The target is an AsnC family transcriptional regulator from Acidobacteriota.

Target sequence: MPKRDLDDMDRRLLAELGADARLTQVTLAARVGLSRSAVQARLRRLEREGVILGYTLRLGVEKRPGIRAYLLVNGSGPSHDRAVKLLEAFPEVRVADSVSGDIDLVLQVEVERLEDLNRLRDDLARMPGVACTRTLLVLAPRFDRR

Starting minibinder sequence: PHEEYDRLAAAGDPAGVSAYLRERFGPDLARAFDNLYADALSPVSQRMLFEHIREYMEENEPAR

Predicted structure:
């Protein structure tokens, strides 16, 4: 996450917007005790500096979500960074984390069909020094607090 | 409907489920199931996998 020195007013604005991003600048100003123009200036700065990366929707309407799985991957010692770089070429790999423990990498993948997992496993097996040891299908999402 | 699938899943018969999938959806889905079942190490996970596949079949029925 980008780090910026946030003053107390910046934190209050972020908290209010985090609770309801549709608040007007007039309402925000009233809540935090600033002028509307001061709120606008702070929000523009927070956006420019990368503290606010953007705004998005949480949809309640079910769109057919992709099939999500976790791939547990091991690789040979000095080739770890090379394996990570090669994985960047796979758009199905949404997240790749180097983890502590017996497994070197945990990949979060998203595919359209279960059969696509076969192809992804085959592609990984062709990468020198890379072995997918397990595929863990997301059987049911329980909750997500992001 | 998939009555035979439901019987095989209730019996906990992964080989039967794999064969069912192979005959109706083709070898690629059967292979995907085999790999996923091999990694489903608990009875709860195996049951949930059978349920996931059941729903997947309904969403992806082959044309007649």
């Amino acid at each position: 996450m980008p780090k910026r020195d946030l003053d107390d007013m910046d934190r209050r604005l972020l908290a209010e917007l985090g609770a309801d991003a549709r608040l007007t600048q007039v309402t925000l100003a009233a809540r935090v005790g600033l002028s509307r123009s001061a709120v606008q200036a702070r929000l523009r700065r927070l956006e420019r500096e990368g503290v606010i990366l953007g705004y998005t929707l949480r949809l309640g309407v079910e769109k057919r979500p992709g099939i999500r799985a976790y791939l547990l991957v091991n690789g040979s010692g000095p080739s770890h960074d090379r394996a990570v770089k090669l994985l960047e070429a796979f758009p199905e790999v949404r997240v790749a984390d180097s983890v502590s423990g017996d497994i070197d990498l945990v990949l979060q993948v998203e595919v359209e069909r279960l059969e696509d997992l076969n192809r992804l496993r085959d592609d990984l097996a062709r990468m020198p020094g890379v072995a997918c040891t397990r595929t863990l299908l997301v059987l049911a999402p329980r909750f997500d607090r992001r | 409907p998939h009555e035979e699938y439901d019987r095989l899943a209730a019996a906990g018969d992964p080989a039967g489920v794999s064969a069912y999938l192979r005959e109706r959806f083709g070898p690629d889905l059967a292979r995907a199931f085999d790999n996923l079942y091999a990694d489903a190490l608990s009875p709860v996970s195996q049951r949930m996998l059978f349920e996931h596949i059941r729903e997947y079949m309904e969403e992806n029925e082959p044309a007649r």

Nothing here is measured in a laboratory: every structure is modelled, and every effect is judged from the predicted interface.

## Mutant 1: H52Y

In the starting binder, His52 of helix 4 rests against target Leu137 and Leu139. Calculations indicate that H52Y favors complex formation. Tyr52 keeps both contacts and also reaches target Leu114, so the larger ring probably covers this hydrophobic patch more fully. Along binder helix 3, hydrogen bonding to target Asn118 shifts from the Asp28 and Ala32 backbones to Asn35. This mutant becomes the working design.

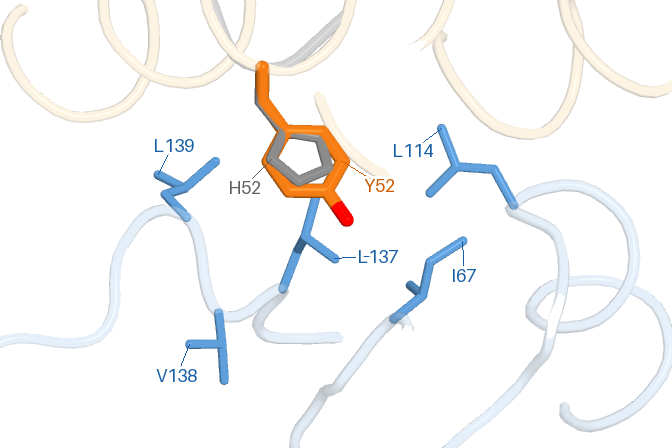
H52Y near target Leu114, Leu137 and Leu139, with the old side chain gray, the new one orange and target residues blue. Only one of the repeated predictions is pictured each time, with dashes for its possible hydrogen bonds; only those that persist from model to model count as bonds in the text.

## Mutant 2: M48V

Binder Met48, a turn earlier in helix 4, touches target Leu139. With the binder modified by M48V, predicted affinity falls. Valine still touches Leu139, but its short, branched side chain may cover it less well and is generally less suited to a helix. Methionine stays.

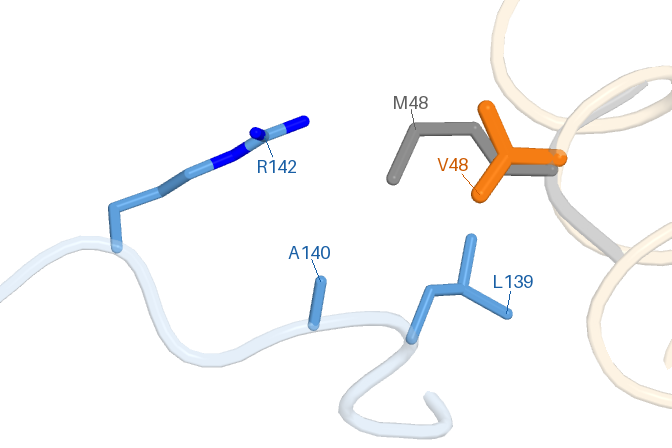
M48V beside target Leu139, Ala140 and Arg142.

## Mutant 3: Y52I

Binder Tyr52 spans target Leu114, Leu137 and Leu139. When Y52I is put into the binder, computed affinity drops. Isoleucine no longer reaches Leu114, and binder Leu49 loses its contact with Leu139. Hydrophobicity without the reach of the ring appears insufficient, and tyrosine is kept.

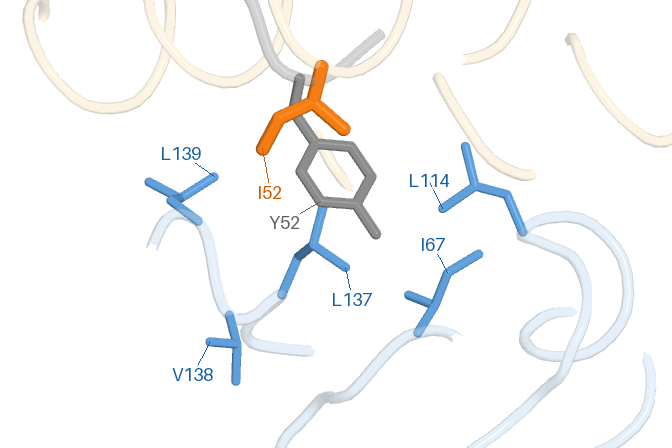
Y52I with target Leu114, Leu137 and Leu139.

## Mutant 4: M57L

Met57, in binder helix 4, has no lasting contact with the target. Judged against the working design, M57L confers essentially no change in predicted binding. Leucine also stays clear of the target, as might be expected of a conservative change away from the interface. It is not carried forward.

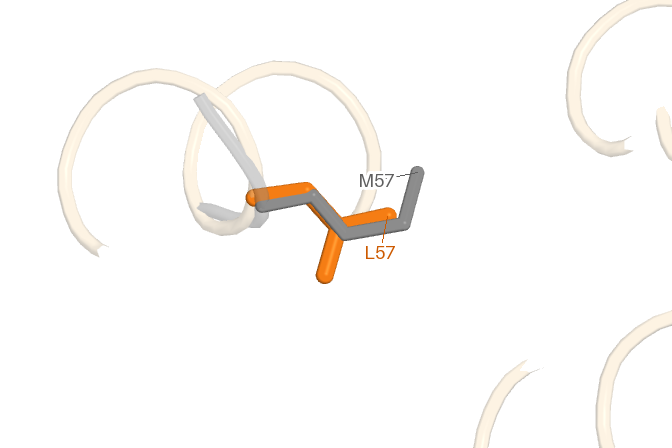
M57L, with no target residue near enough to be drawn.

## Mutant 5: D28E

Asp28, in binder helix 3, lies against target Glu115. The substitution evaluated is D28E, and the result is predicted to bind more tightly than the working design. Glu28 keeps that contact and hydrogen-bonds to target Asn118 through both side chain and backbone. The binder's Ala32 backbone also regains its bond to Asn118, while Asn35 gives up its own. The extra methylene probably brings the carboxylate within reach of the target's amide. D28E joins H52Y in the working design.

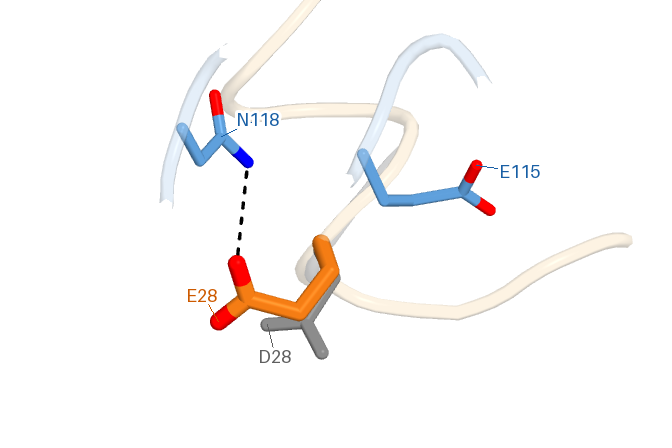
D28E beside target Glu115 and Asn118.

## Mutant 6: D39N+Y56R

Binder Asp39 leans on target Arg134 and hydrogen-bonds to the Thr135 backbone. Binder Tyr56 sits against target Ile67 and Leu114, with hydrogen bonds to Glu115 and the Leu114 backbone. Calculations indicate that D39N+Y56R disfavors complex formation.

Asn39 trades the old contacts for a hydrogen bond to Arg134, and Arg56 retains only Ile67. Both sites lose their hold on the target's main chain, so either could be responsible. The pair is set aside.

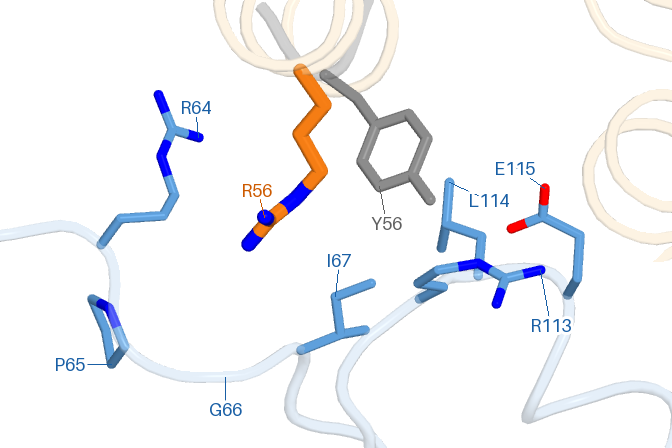
Y56R among target Ile67, Arg113, Leu114 and Glu115.

## Mutant 7: Y52M

Y52M places a flexible chain where the binder's ring meets target Leu114, Leu137 and Leu139. Through this change, modelled affinity declines. Met52 reaches target Ile67, Leu114 and Leu137 but leaves Leu139. Like isoleucine, it covers only part of the leucine patch, which may explain the loss. Tyr52 remains.

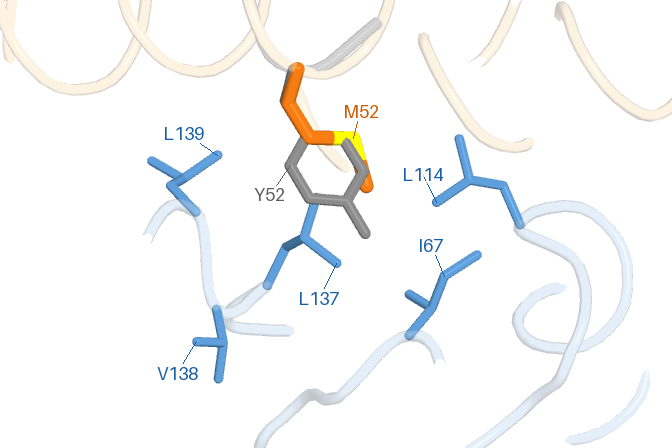
Y52M with target Ile67, Leu114, Leu137 and Leu139.

## Mutant 8: L29I+L41F

Binder Leu29 contacts target Leu114 and Glu115, while Leu41, in a binder loop, only grazes target Arg134. When L29I+L41F is introduced, predicted affinity falls. Ile29 loses Leu114, and Phe41 finds no stable partner. Binder Tyr52 also slips off Leu114, and Tyr56 loses its hydrogen bond to Glu115. Disturbed packing around Leu114 is a plausible cause, although neither substitution is tested alone. Neither is kept.

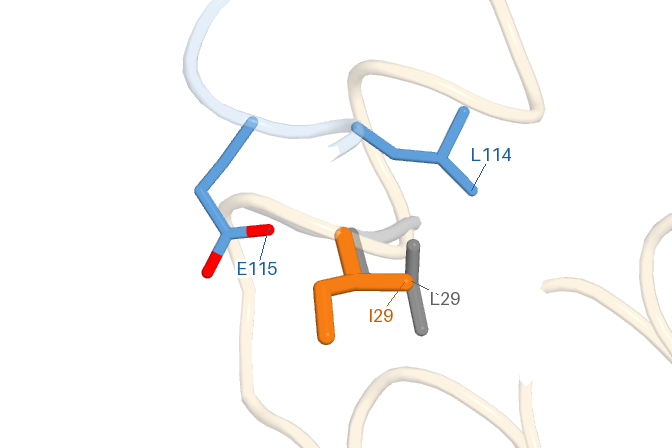
L29I next to target Leu114 and Glu115.

## Mutant 9: Y56R+N60F

Binder Tyr56 engages target Ile67, Leu114 and Glu115, whereas Asn60, in the loop beyond it, has no persistent contact in the working design. Judged against that design, Y56R+N60F confers diminished predicted binding. Arg56 makes no lasting contact, and Phe60 settles against Leu114. The new ring apparently cannot replace the tyrosine's combination of packing and hydrogen bonds, and the pair is dropped.

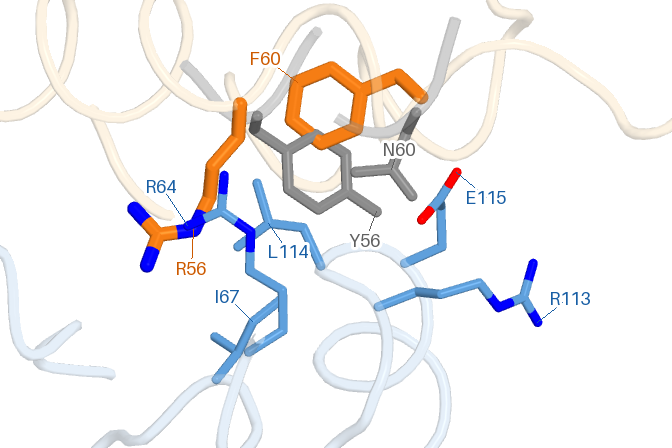
Y56R+N60F near target Ile67, Arg113, Leu114 and Glu115.

## Mutant 10: L49A+Y56R

Binder Leu49 touches target Leu139, and Tyr56, further along helix 4, holds target Ile67, Leu114 and Glu115. With L49A+Y56R under evaluation, the resulting binder is predicted to be far looser than the working design. It cannot be placed reliably on the target, so its new contacts are unknown. Weakening both sites together may leave helix 4 with too little grip. The working design is unchanged.

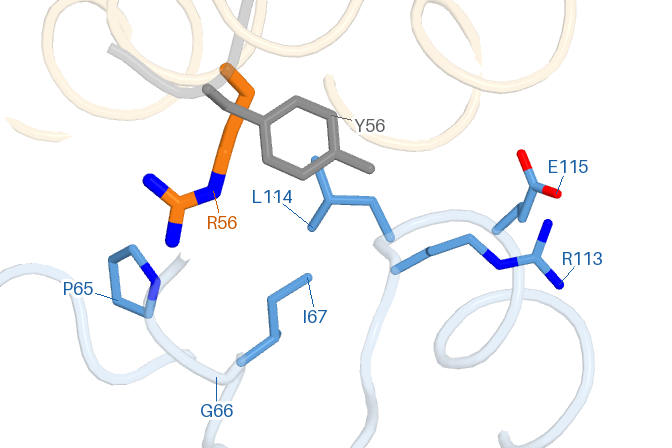
Y56R shown with target Ile67, Arg113, Leu114 and Glu115.

## Mutant 11: R31T+Y52V

Arg31, in binder helix 3, lies along target Asn118 and forms a salt bridge with Asp122, while binder Tyr52 covers the leucine patch. Calculations indicate that R31T+Y52V strongly disfavors complex formation.

Thr31 only brushes Asn118, and Val52 keeps just target Leu139. Binder Glu28 exchanges its side-chain bond to Asn118 for a salt bridge with target Arg119. Losing the original charge pair along with hydrophobic coverage probably accounts for the large drop. Both substitutions are discarded.

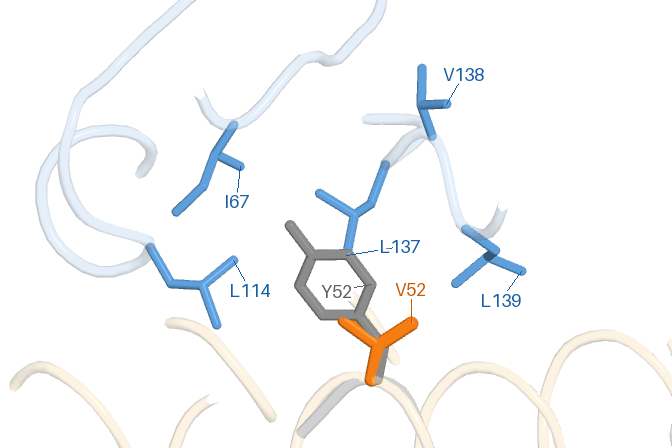
Y52V with target Leu114, Leu137 and Leu139.

## Mutant 12: L41R+V44R

Binder Leu41 makes glancing contact with target Arg134, and Val44, in binder helix 4, has no regular target partner. With the binder modified by L41R+V44R, predicted affinity rises. The contacts do not explain the gain: Arg41 lies near the like-charged Arg134, and Arg44 does not engage the target. Replacing possibly exposed hydrophobic groups may suit the binder itself, but that is conjecture, and neither substitution can be credited alone. Both enter the working design.

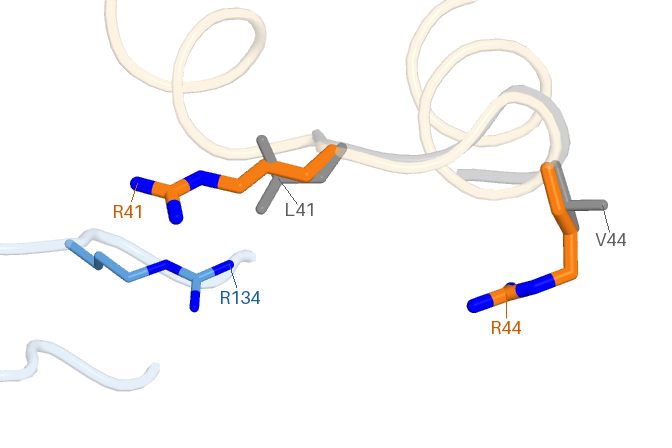
L41R+V44R with target Arg134.

## Mutant 13: R31H+L49M

Binder Arg31 contacts target Asn118 and pairs with Asp122, and binder Leu49 rests on target Leu139. When R31H+L49M goes into the binder, computed affinity decreases. Met49 touches target Leu137 as well as Leu139, but His31 loses the salt bridge and scarcely reaches Asn118. Binder Glu28 and Ala32 also lose their hydrogen bonds to Asn118. These polar losses may outweigh the added packing, although the methionine's own effect is unknown. Neither change is retained.

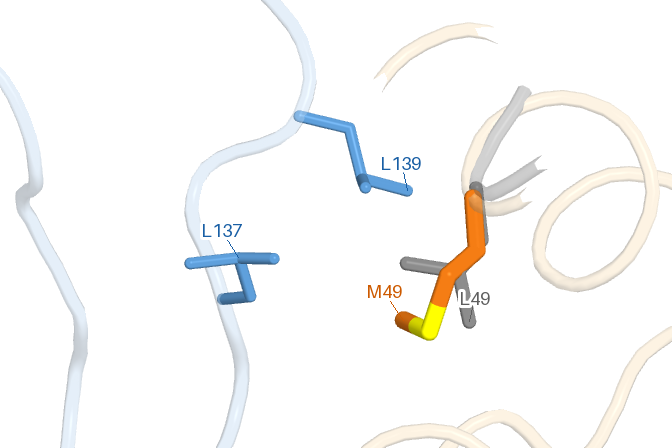
L49M beside target Leu137 and Leu139.

## Mutant 14: R31Y

R31Y changes only the binder arginine that meets target Asn118 and Asp122. Compared with the working design, it confers weaker predicted binding. Tyr31 skims Asn118 and cannot form a salt bridge. As in the histidine mutant, binder Glu28 turns to target Arg119, and binder Asn35 bonds to Asn118 in place of Glu28 and Ala32. This suggests that Arg31 both complements Asp122 and helps position the neighboring hydrogen bonds. Arginine stays.

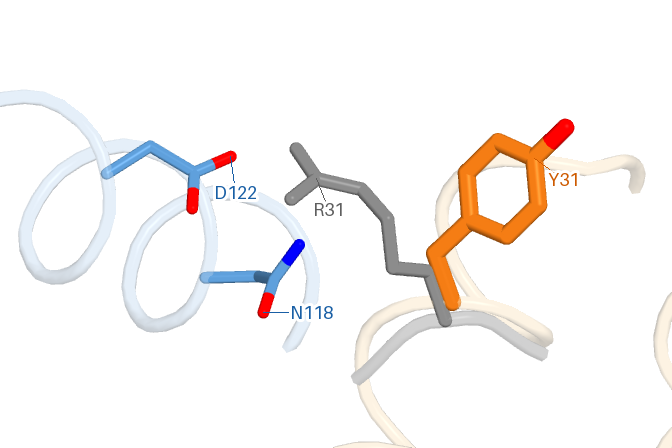
R31Y near target Asn118 and Asp122.

## Mutant 15: L29D+Y56R

Binder Leu29 and Tyr56 converge on target Leu114 and Glu115, with the tyrosine also touching Ile67. The pair evaluated is L29D+Y56R, and the mutant is expected to bind far more loosely than the working design.

Asp29 puts a negative charge beside Glu115. Arg56 keeps Ile67 and bonds to the backbone of target Glu112, but neither new residue holds Leu114, and binder Tyr52 loses it too. Charge repulsion probably compounds the loss of packing. The pair is not adopted.

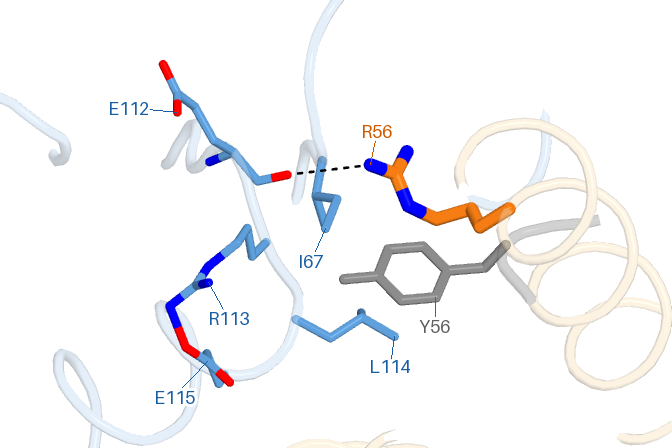
Y56R among target Ile67, Glu112, Leu114 and Glu115.

## Mutant 16: S45D

Ser45, in binder helix 4, touches target Leu139 only lightly. Calculations indicate that S45D greatly disfavors complex formation. Asp45 makes the same faint contact, so local packing does not explain the size of the effect. Further away, binder Glu28 and Ala32 lose their hydrogen bonds to target Asn118. A carboxylate may be costly to accommodate beside the hydrophobic patch and so shift the binder. Serine is kept.

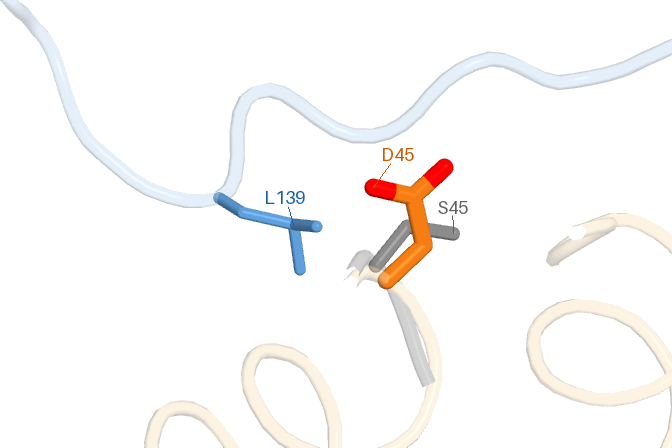
S45D next to target Leu139.

## Mutant 17: L36F

Leu36, in binder helix 3, fits against target Thr135 and Leu137. Through L36F, the binder's modelled affinity falls. Phe36 keeps Leu137 and reaches target Leu114 and Leu117, but leaves Thr135. Binder Asn35 loses target Arg121, and the Ala32 and Asp39 backbones lose their bonds to target Asn118 and Arg134, although Asp39 gains a salt bridge with the latter. The bulkier ring may nudge the helix out of position. Leucine remains.

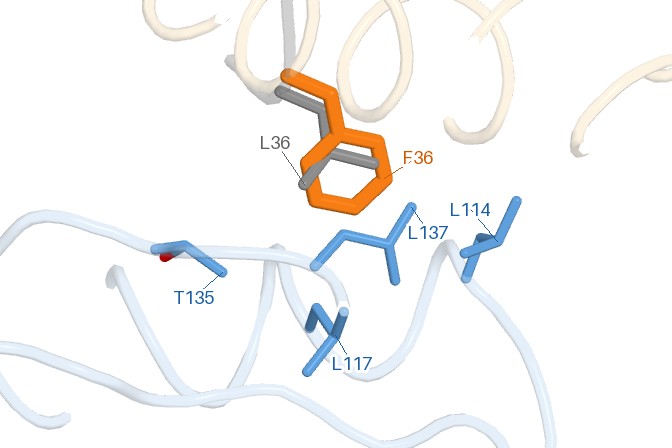
L36F among target Leu114, Leu117, Thr135 and Leu137.

## The final design and what the target favors

The best design carries D28E+L41R+V44R+H52Y. It is predicted to bind far better than the starting binder, with a confidently modelled interface.

Final sequence: PHEEYDRLAAAGDPAGVSAYLRERFGPELARAFDNLYADARSPRSQRMLFEYIREYMEENEPAR

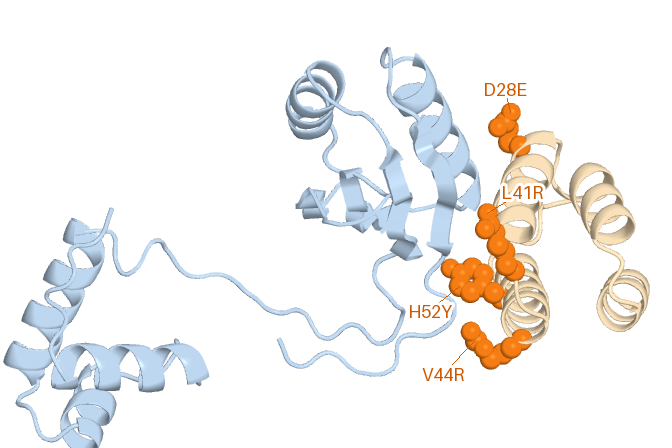
The whole final complex, with the target pale blue, the binder pale orange and side chains that differ from the start as orange spheres.

The predictions favor a binder whose helices 3 and 4 cover target Leu114, Leu137 and Leu139 with closely fitted hydrophobic groups. At binder position 52, tyrosine spans the patch and outperforms histidine, isoleucine and methionine. Methionine is preferred to valine at 48, and leucine to phenylalanine at 36, so added bulk does not help everywhere. Binder Leu29, Leu49 and Tyr56 complete this surface, while Tyr56 and Asp39 bond to the target's backbone. These appear worth keeping, though the evidence for them comes only from paired substitutions.

At the polar edge, the predictions favor binder Glu28 to reach target Asn118, and binder Arg31 to pair with target Asp122. Arginines at binder positions 41 and 44 are favored together, for reasons that remain unclear. The models argue against aspartate in place of binder Ser45, probably against aspartate at 29, and against arginine at 56 in every combination tried.